Mutating a nanobody against dihydroorotate dehydrogenase, step by step

The target was dihydroorotate dehydrogenase from Pseudomonadota: MIFKIVPRPEWEAQSGDYHGSAHDRADGFLHFSTAAQLPETLRLYYAGQDDLMLVAVEADALGAALKWERSQSRAEDFPHLYAPLSCDAMKWARPLLRKPDGSFDIPL

The starting nanobody, numbered sequentially along its chain, was: QLQLVESGGGLVQAGGSMRLSCAASGSIIVYNMGWHRQAPGKQRELVAAISDLGTFYDDSVKGRFTISRDNTKNTVYLQMNSLKVEDTAVYYCARKLSYYSDNAYWGQGTQVTVSS

Predicted complex (target, then binder):
Amino acid sequence: MIFKIVPRPEWEAQSGDYHGSAHDRADGFLHFSTAAQLPETLRLYYAGQDDLMLVAVEADALGAALKWERSQSRAEDFPHLYAPLSCDAMKWARPLLRKPDGSFDIPL
Amino acid sequence: QLQLVESGGGLVQAGGSMRLSCAASGSIIVYNMGWHRQAPGKQRELVAAISDLGTFYDDSVKGRFTISRDNTKNTVYLQMNSLKVEDTAVYYCARKLSYYSDNAYWGQGTQVTVSS
């Protein structure tokens, strides 16, 4: 299982396959995280954002367009999807809510 | 090794139009292709990108520039309309192999000069 963090308005506005955020389209691939990568990704890039969805994706359904690529700044490989996300690969989508301390309560 | 050759630059009056081309010497496998520009004394910036996800435009060019590609010709285009003096820069075609690596192919650049 791999995961994508998506603003709720973007998620709800999409019909059919998901083509990513403006940031994803600038980079040319969909940014994903493993479960273990989510806390730091949320802390680094999503700290000031609310109204987010966590989308769980079956990695085996993505085929060769899914590539694991090294992040120098994070010193680990991240899953990148070089194609639109098929709705057939989506397992679930859940709201990302905050705990009382302000960190995200990750709904795994 | 992939080589990228930009063409179509030159001098144009403000309000005018110009089309840039980027010809690749080999097959383009599905990756992000983009146009970057560098004005004198400034850092190189992404202007537009195209991939199987669709297109991206920097806010400064939205509605004026259109990126497109022809995969059968291994060529990427940038149609530039309603040109402004601020669009004056060297324009570079690029293809990234990976997000987190320096493995990108860059063209030599083509000068675009917009006169008032």

All structures and binding effects described here were computed, not measured.

The first step paired Leu53Tyr with Thr55Ala in CDR2. Leu53 had nestled among target residues Asp24, Arg25, Gly28, Phe29, Leu30, Ala83 and Pro84, with a backbone hydrogen bond to target His19, while Thr55 had made one to target Arg25. Predicted affinity fell, so the starting design remained the parent, the best design so far. The variant had no reliable modelled position, and the effects of its mutations could not be separated.

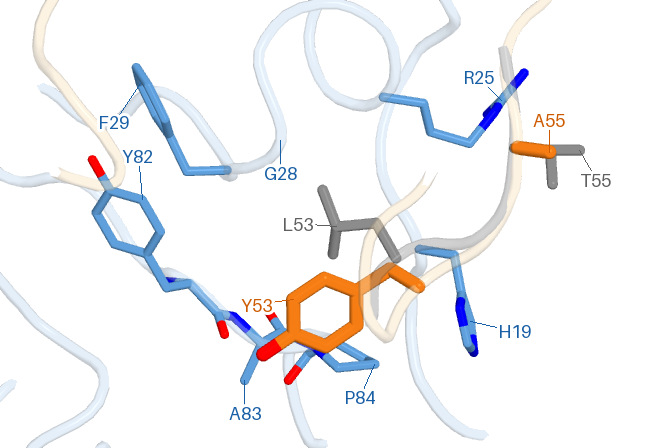
Leu53Tyr and Thr55Ala overlaid on the parent's pose near target His19, Arg25 and Phe29, with old side chains gray, new ones orange and target residues blue. These views use one predicted model apiece and draw its polar contacts as dashes; the text goes by what most predictions agree on, which may be fewer bonds.

Leu53Asn and Thr55Trp replaced the same residues, facing target His19 and Arg25. For this binder, the pair was predicted to hinder binding and was dropped. No clear arrangement emerged, but polar asparagine may have replaced leucine's packing poorly, or tryptophan may have been too bulky.

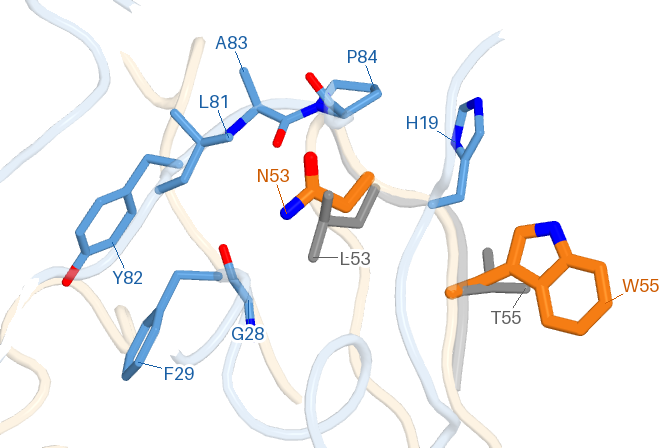
Leu53Asn and Thr55Trp on the parent's pose, near target His19, Phe29 and Pro84.

In CDR3, Tyr100Arg replaced a ring that lay against target Arg70, Ser71 and His80. According to the structural model, it decreased binding, and tyrosine stayed. The new contacts were uncertain, though a positive charge beside target Arg70 was plausibly unwelcome.

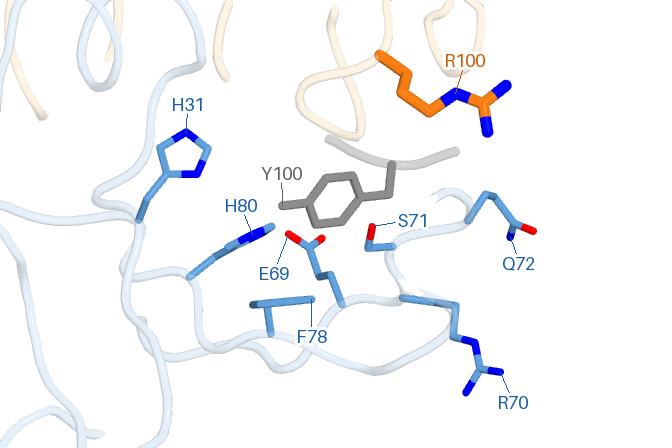
Tyr100Arg on the parent's pose, near target Arg70, Ser71 and His80.

Phe56Met changed a CDR2 residue resting on Arg25 and Ala26 in a target helix. In predicted binding, the advantage went to the parent. The variant could not be placed reliably; a flexible methionine perhaps covered the helix less well than a flat ring.

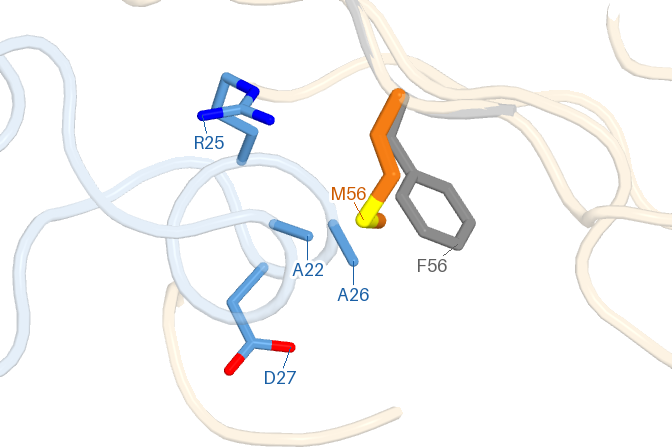
Phe56Met on the parent's pose, beside target Ala22, Arg25 and Ala26.

The next step combined Leu53Tyr, in the niche by target Phe29 and Pro84, with Leu97Ile, at a CDR3 position lacking steady target contact. The change seemed to hurt computed binding and was discarded. The geometry was unresolved, but both variants with Tyr53 had now lost ground, suggesting that the ring fitted poorly.

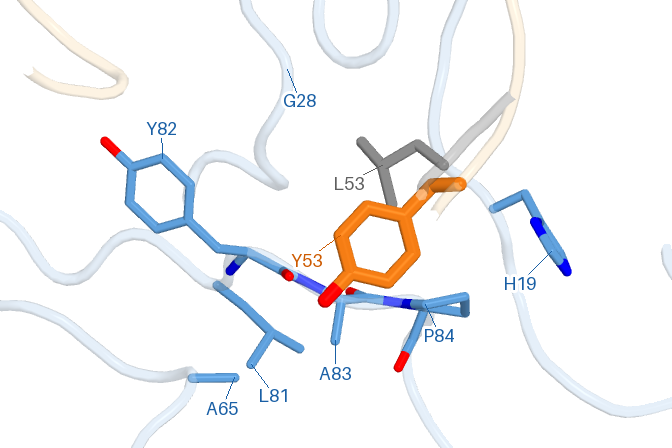
Leu53Tyr on the parent's pose, near target His19, Tyr82 and Pro84.

Leu53His then altered that same closely packed leucine alone. Following this mutation, the nanobody was predicted to bind more weakly, so leucine was kept. Although the new contacts could not be trusted, the loss belonged to position 53, where a polar ring probably matched the niche less well than a branched hydrocarbon.

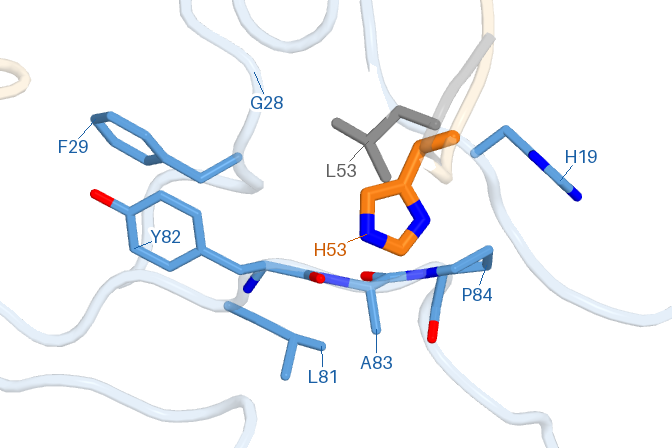
Leu53His on the parent's pose, near target His19, Gly28 and Phe29.

Asn32Gln was next coupled with Leu53His. Asn32, in CDR1, had hydrogen-bonded to the backbone of target Ala26 and Asp27 and leaned against target Asp27 and Gly28. Expected affinity diminished relative to the parent, which stood. The complex was poorly defined, and since Leu53His had been unfavorable alone, glutamine's part was unknown.

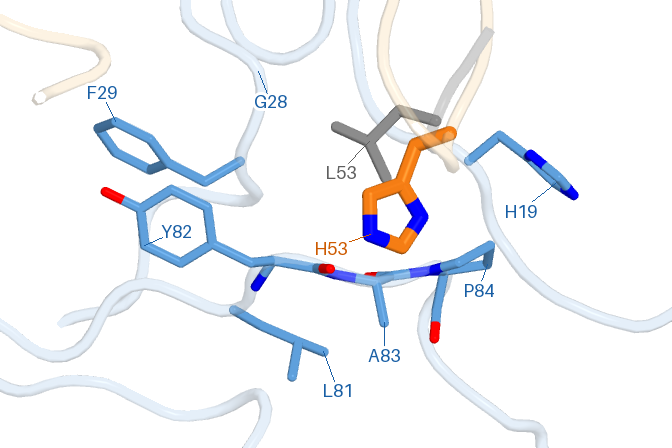
Leu53His from the double mutant on the parent's pose, near target His19, Phe29 and Tyr82.

Asn32Ile and Asp52Met replaced that hydrogen-bonding asparagine and a CDR2 aspartate that only grazed target His19, Tyr82 and Pro84. For this binder, they hindered modelled binding, and neither was retained. Without a dependable structure, the contacts offered no explanation.

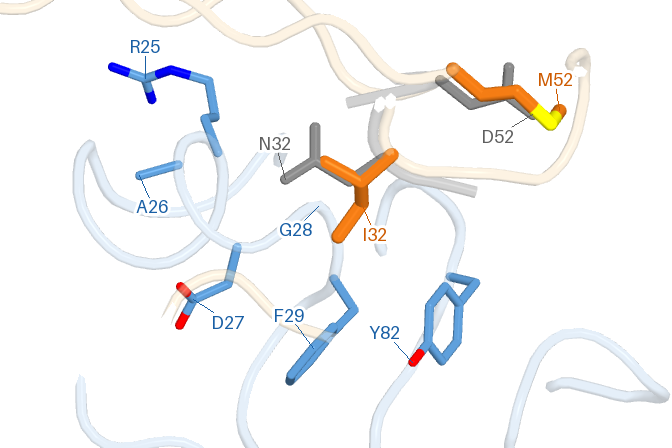
Asn32Ile and Asp52Met on the parent's pose, near target Ala26, Asp27 and Tyr82.

Leu97Asp put a negative charge in CDR3, where leucine had made no lasting contact with the target. According to the model, it greatly increased binding, and the variant became the parent. Asp97 only brushed target Lys67, but binder Tyr99 gained a backbone hydrogen bond to target Tyr82. Attraction to the lysine or a better-seated loop may have contributed, though such sparse contacts did not fully explain the gain.

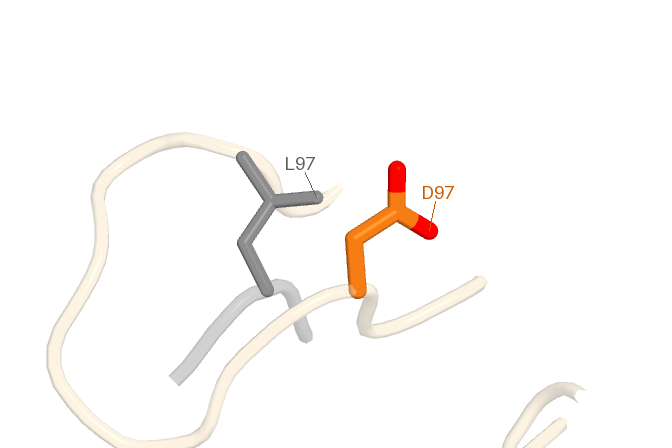
Leu97Asp, with no target residue close enough to be drawn.

On this parent, Asn32Glu replaced the asparagine that still bonded to the backbone of target Ala26 and Asp27 and touched target Gly28. The predicted advantage lay heavily with the parent. The variant found no convincing placement; a longer, negative side chain was probably ill suited to backbone carbonyls and the acidic target Asp27.

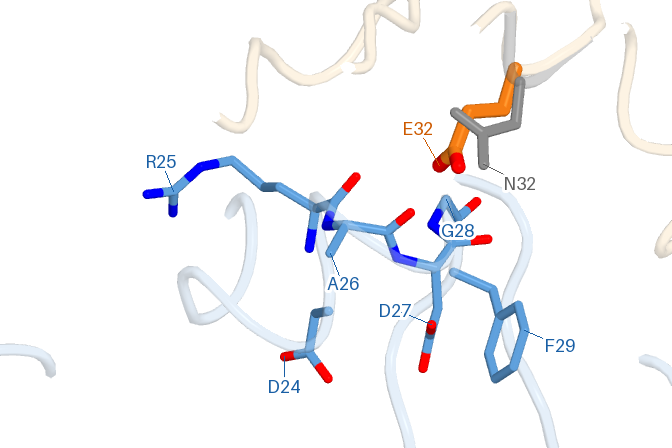
Asn32Glu on the parent's pose, near target Ala26, Asp27 and Gly28.

Asn32Gly and Tyr99Gly removed both side chains outright. Asn32 had held the end of the target helix, while Tyr99 had lain against target Asp27, Phe29 and His80, besides its backbone bond to target Tyr82. The change seemed to help predicted binding, and both glycines were carried forward. Neither made steady contact, and binder Tyr100 left target His80. However, binder Tyr31, Ala49 and Lys96 now met target Tyr82, Ala26 and Asp27, respectively. Less bulk or more flexibility may have let these residues settle closer, but neither mutation could be credited alone.

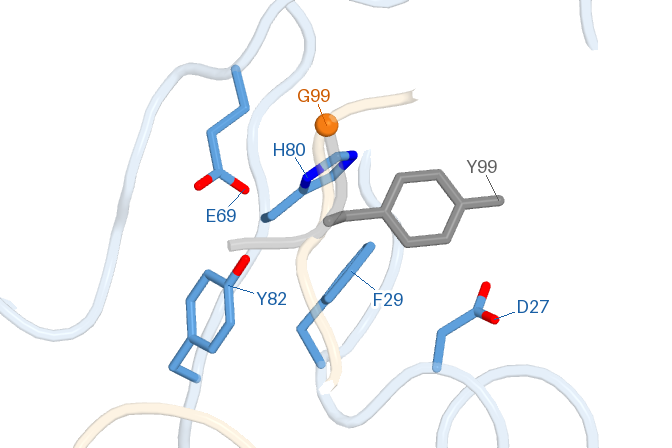
Tyr99Gly near target Asp27, Phe29, His80 and Tyr82.

Tyr31Phe removed the hydroxyl from the CDR1 ring resting against target Tyr82. Following this mutation, the nanobody was expected to bind far more weakly, and the parent was kept. Phe31 had no stable contact, although binder Lys96 gained a salt bridge with target Asp27. The hydroxyl may have helped seat the ring in polar surroundings, even though no hydrogen bond to the target had been identified for it.

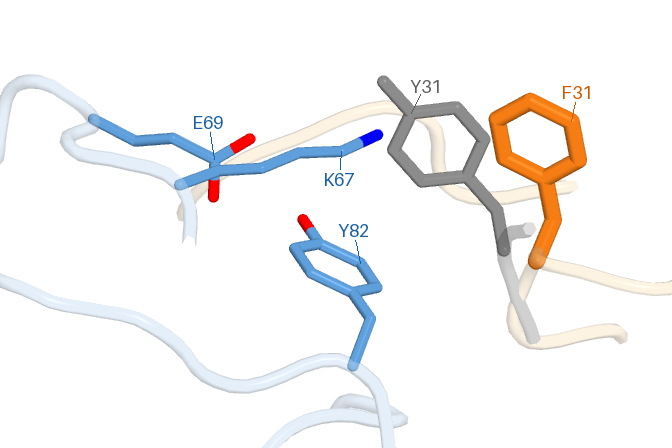
Tyr31Phe near target Lys67, Glu69 and Tyr82.

Val30Ile and Leu53Phe came together next. Val30, in CDR1, had skimmed target Lys67 and Tyr82, while Leu53 still filled its niche and now also pressed against target His19. Predicted affinity dropped sharply, and the pair was set aside. The binding geometry was uncertain. Crowding by a ring at position 53 would fit the earlier steps, but Ile30 could have contributed.

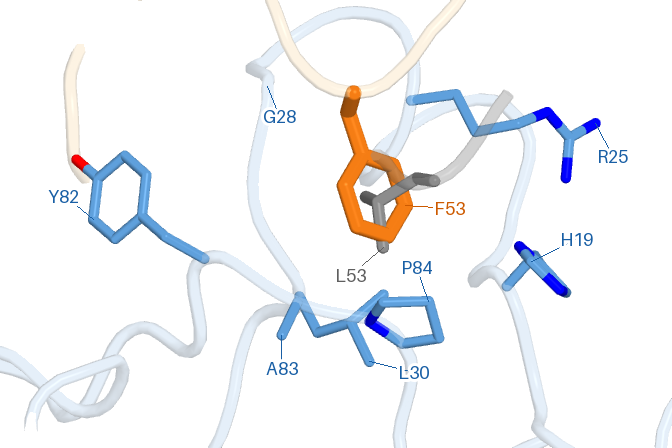
Leu53Phe near target His19, Leu30 and Pro84.

Ser51Pro altered a CDR2 serine lying against target Gly28. For this binder, it severely hindered computed binding, so serine remained. No trustworthy complex resulted. Proline restricts the backbone and lacks an amide hydrogen, so it may have distorted the loop presenting Leu53.

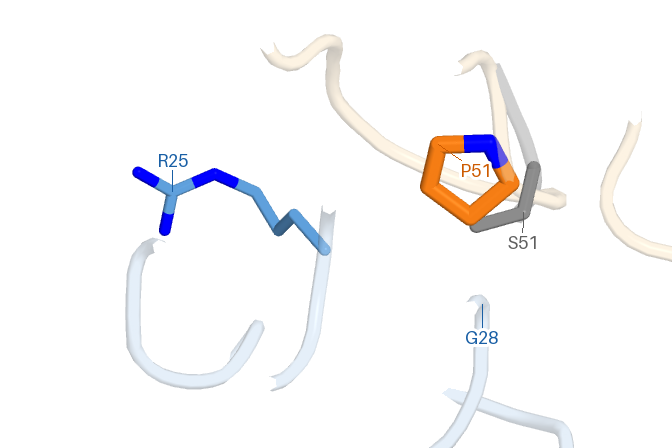
Ser51Pro on the parent's pose, beside target Arg25 and Gly28.

Asp52Asn neutralized the CDR2 aspartate at the fringe of target His19, Tyr82 and Pro84. According to the model, binding increased, and this variant became the parent. Asn52 formed a hydrogen bond to the backbone of target Tyr82, while binder Tyr100 lost its contact with target Arg70. The likely reason was that asparagine kept aspartate's size but, unlike a carboxylate, could donate a hydrogen bond.

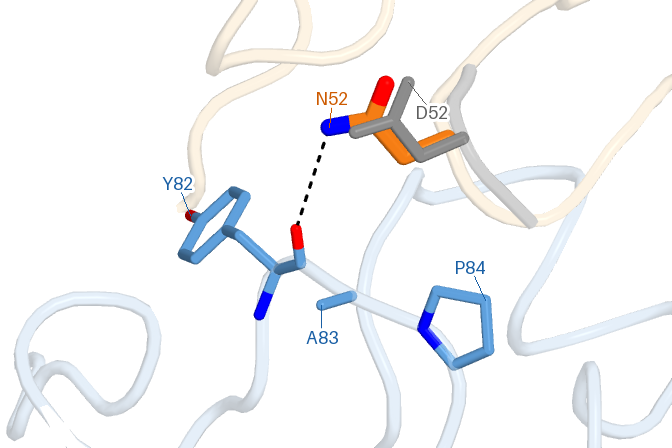
Asp52Asn beside target Tyr82, Ala83 and Pro84.

Asn52Trp and Phe56His replaced the asparagine bonded to target Tyr82 and the ring covering target Ala22, Arg25 and Ala26. Predicted binding favored the parent by a wide margin. The new contacts could not be established; tryptophan may have traded a hydrogen bond for crowding, or histidine may have been too polar for the helix face.

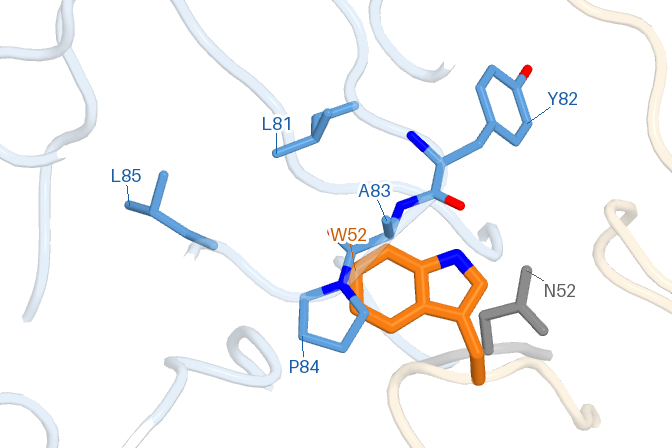
Asn52Trp on the parent's pose, near target Tyr82, Ala83 and Pro84.

The best design overall carried Asn32Gly, Asp52Asn, Leu97Asp and Tyr99Gly. It was predicted to bind far better than the start, with a confidently modelled interface.

Its sequence was: QLQLVESGGGLVQAGGSMRLSCAASGSIIVYGMGWHRQAPGKQRELVAAISNLGTFYDDSVKGRFTISRDNTKNTVYLQMNSLKVEDTAVYYCARKDSGYSDNAYWGQGTQVTVSS

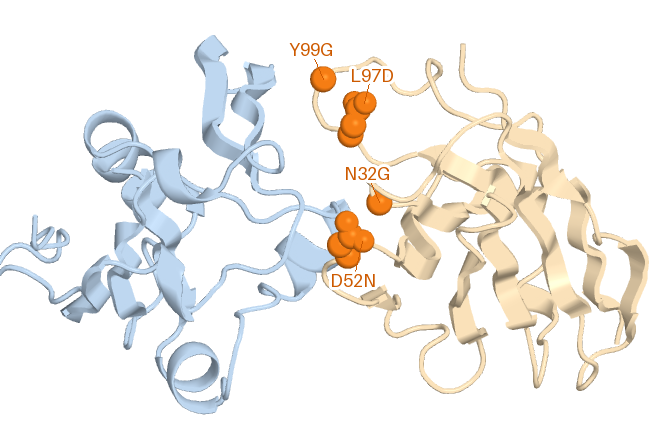
The whole final complex, with the target pale blue, the binder pale orange and side chains that differ from the start as orange spheres.

Against this target, the predictions favored an interface centered on CDR2. They preferred a branched, nonpolar leucine at binder position 53, seated between the target's Asp24 to Leu30 stretch and its Ala83 and Pro84, with a backbone bond to target His19. Around it sat a small serine at 51 against target Gly28, a neutral amide at 52 bonded to the backbone of target Tyr82, and a nonpolar ring at 56 across target Ala22, Arg25 and Ala26. Binder Leu46, Ala49, Thr55 and Lys96 also held that helix.

Outside CDR2, the predictions favored tyrosine at binder position 31, hydroxyl included, against target Lys67 and Tyr82. They also favored aspartate at 97 and the glycine pair at 32 and 99, which made little direct contact and may have acted through loop shape.

Taken singly, the mutations they disfavored were Tyr31Phe, Asn32Glu, Ser51Pro, Leu53His, Phe56Met and Tyr100Arg, the last tried only while Tyr100 still touched the target. Every variant with a ring at binder position 53 or a larger side chain at 52 was also predicted to bind worse, although most of those carried another mutation as well.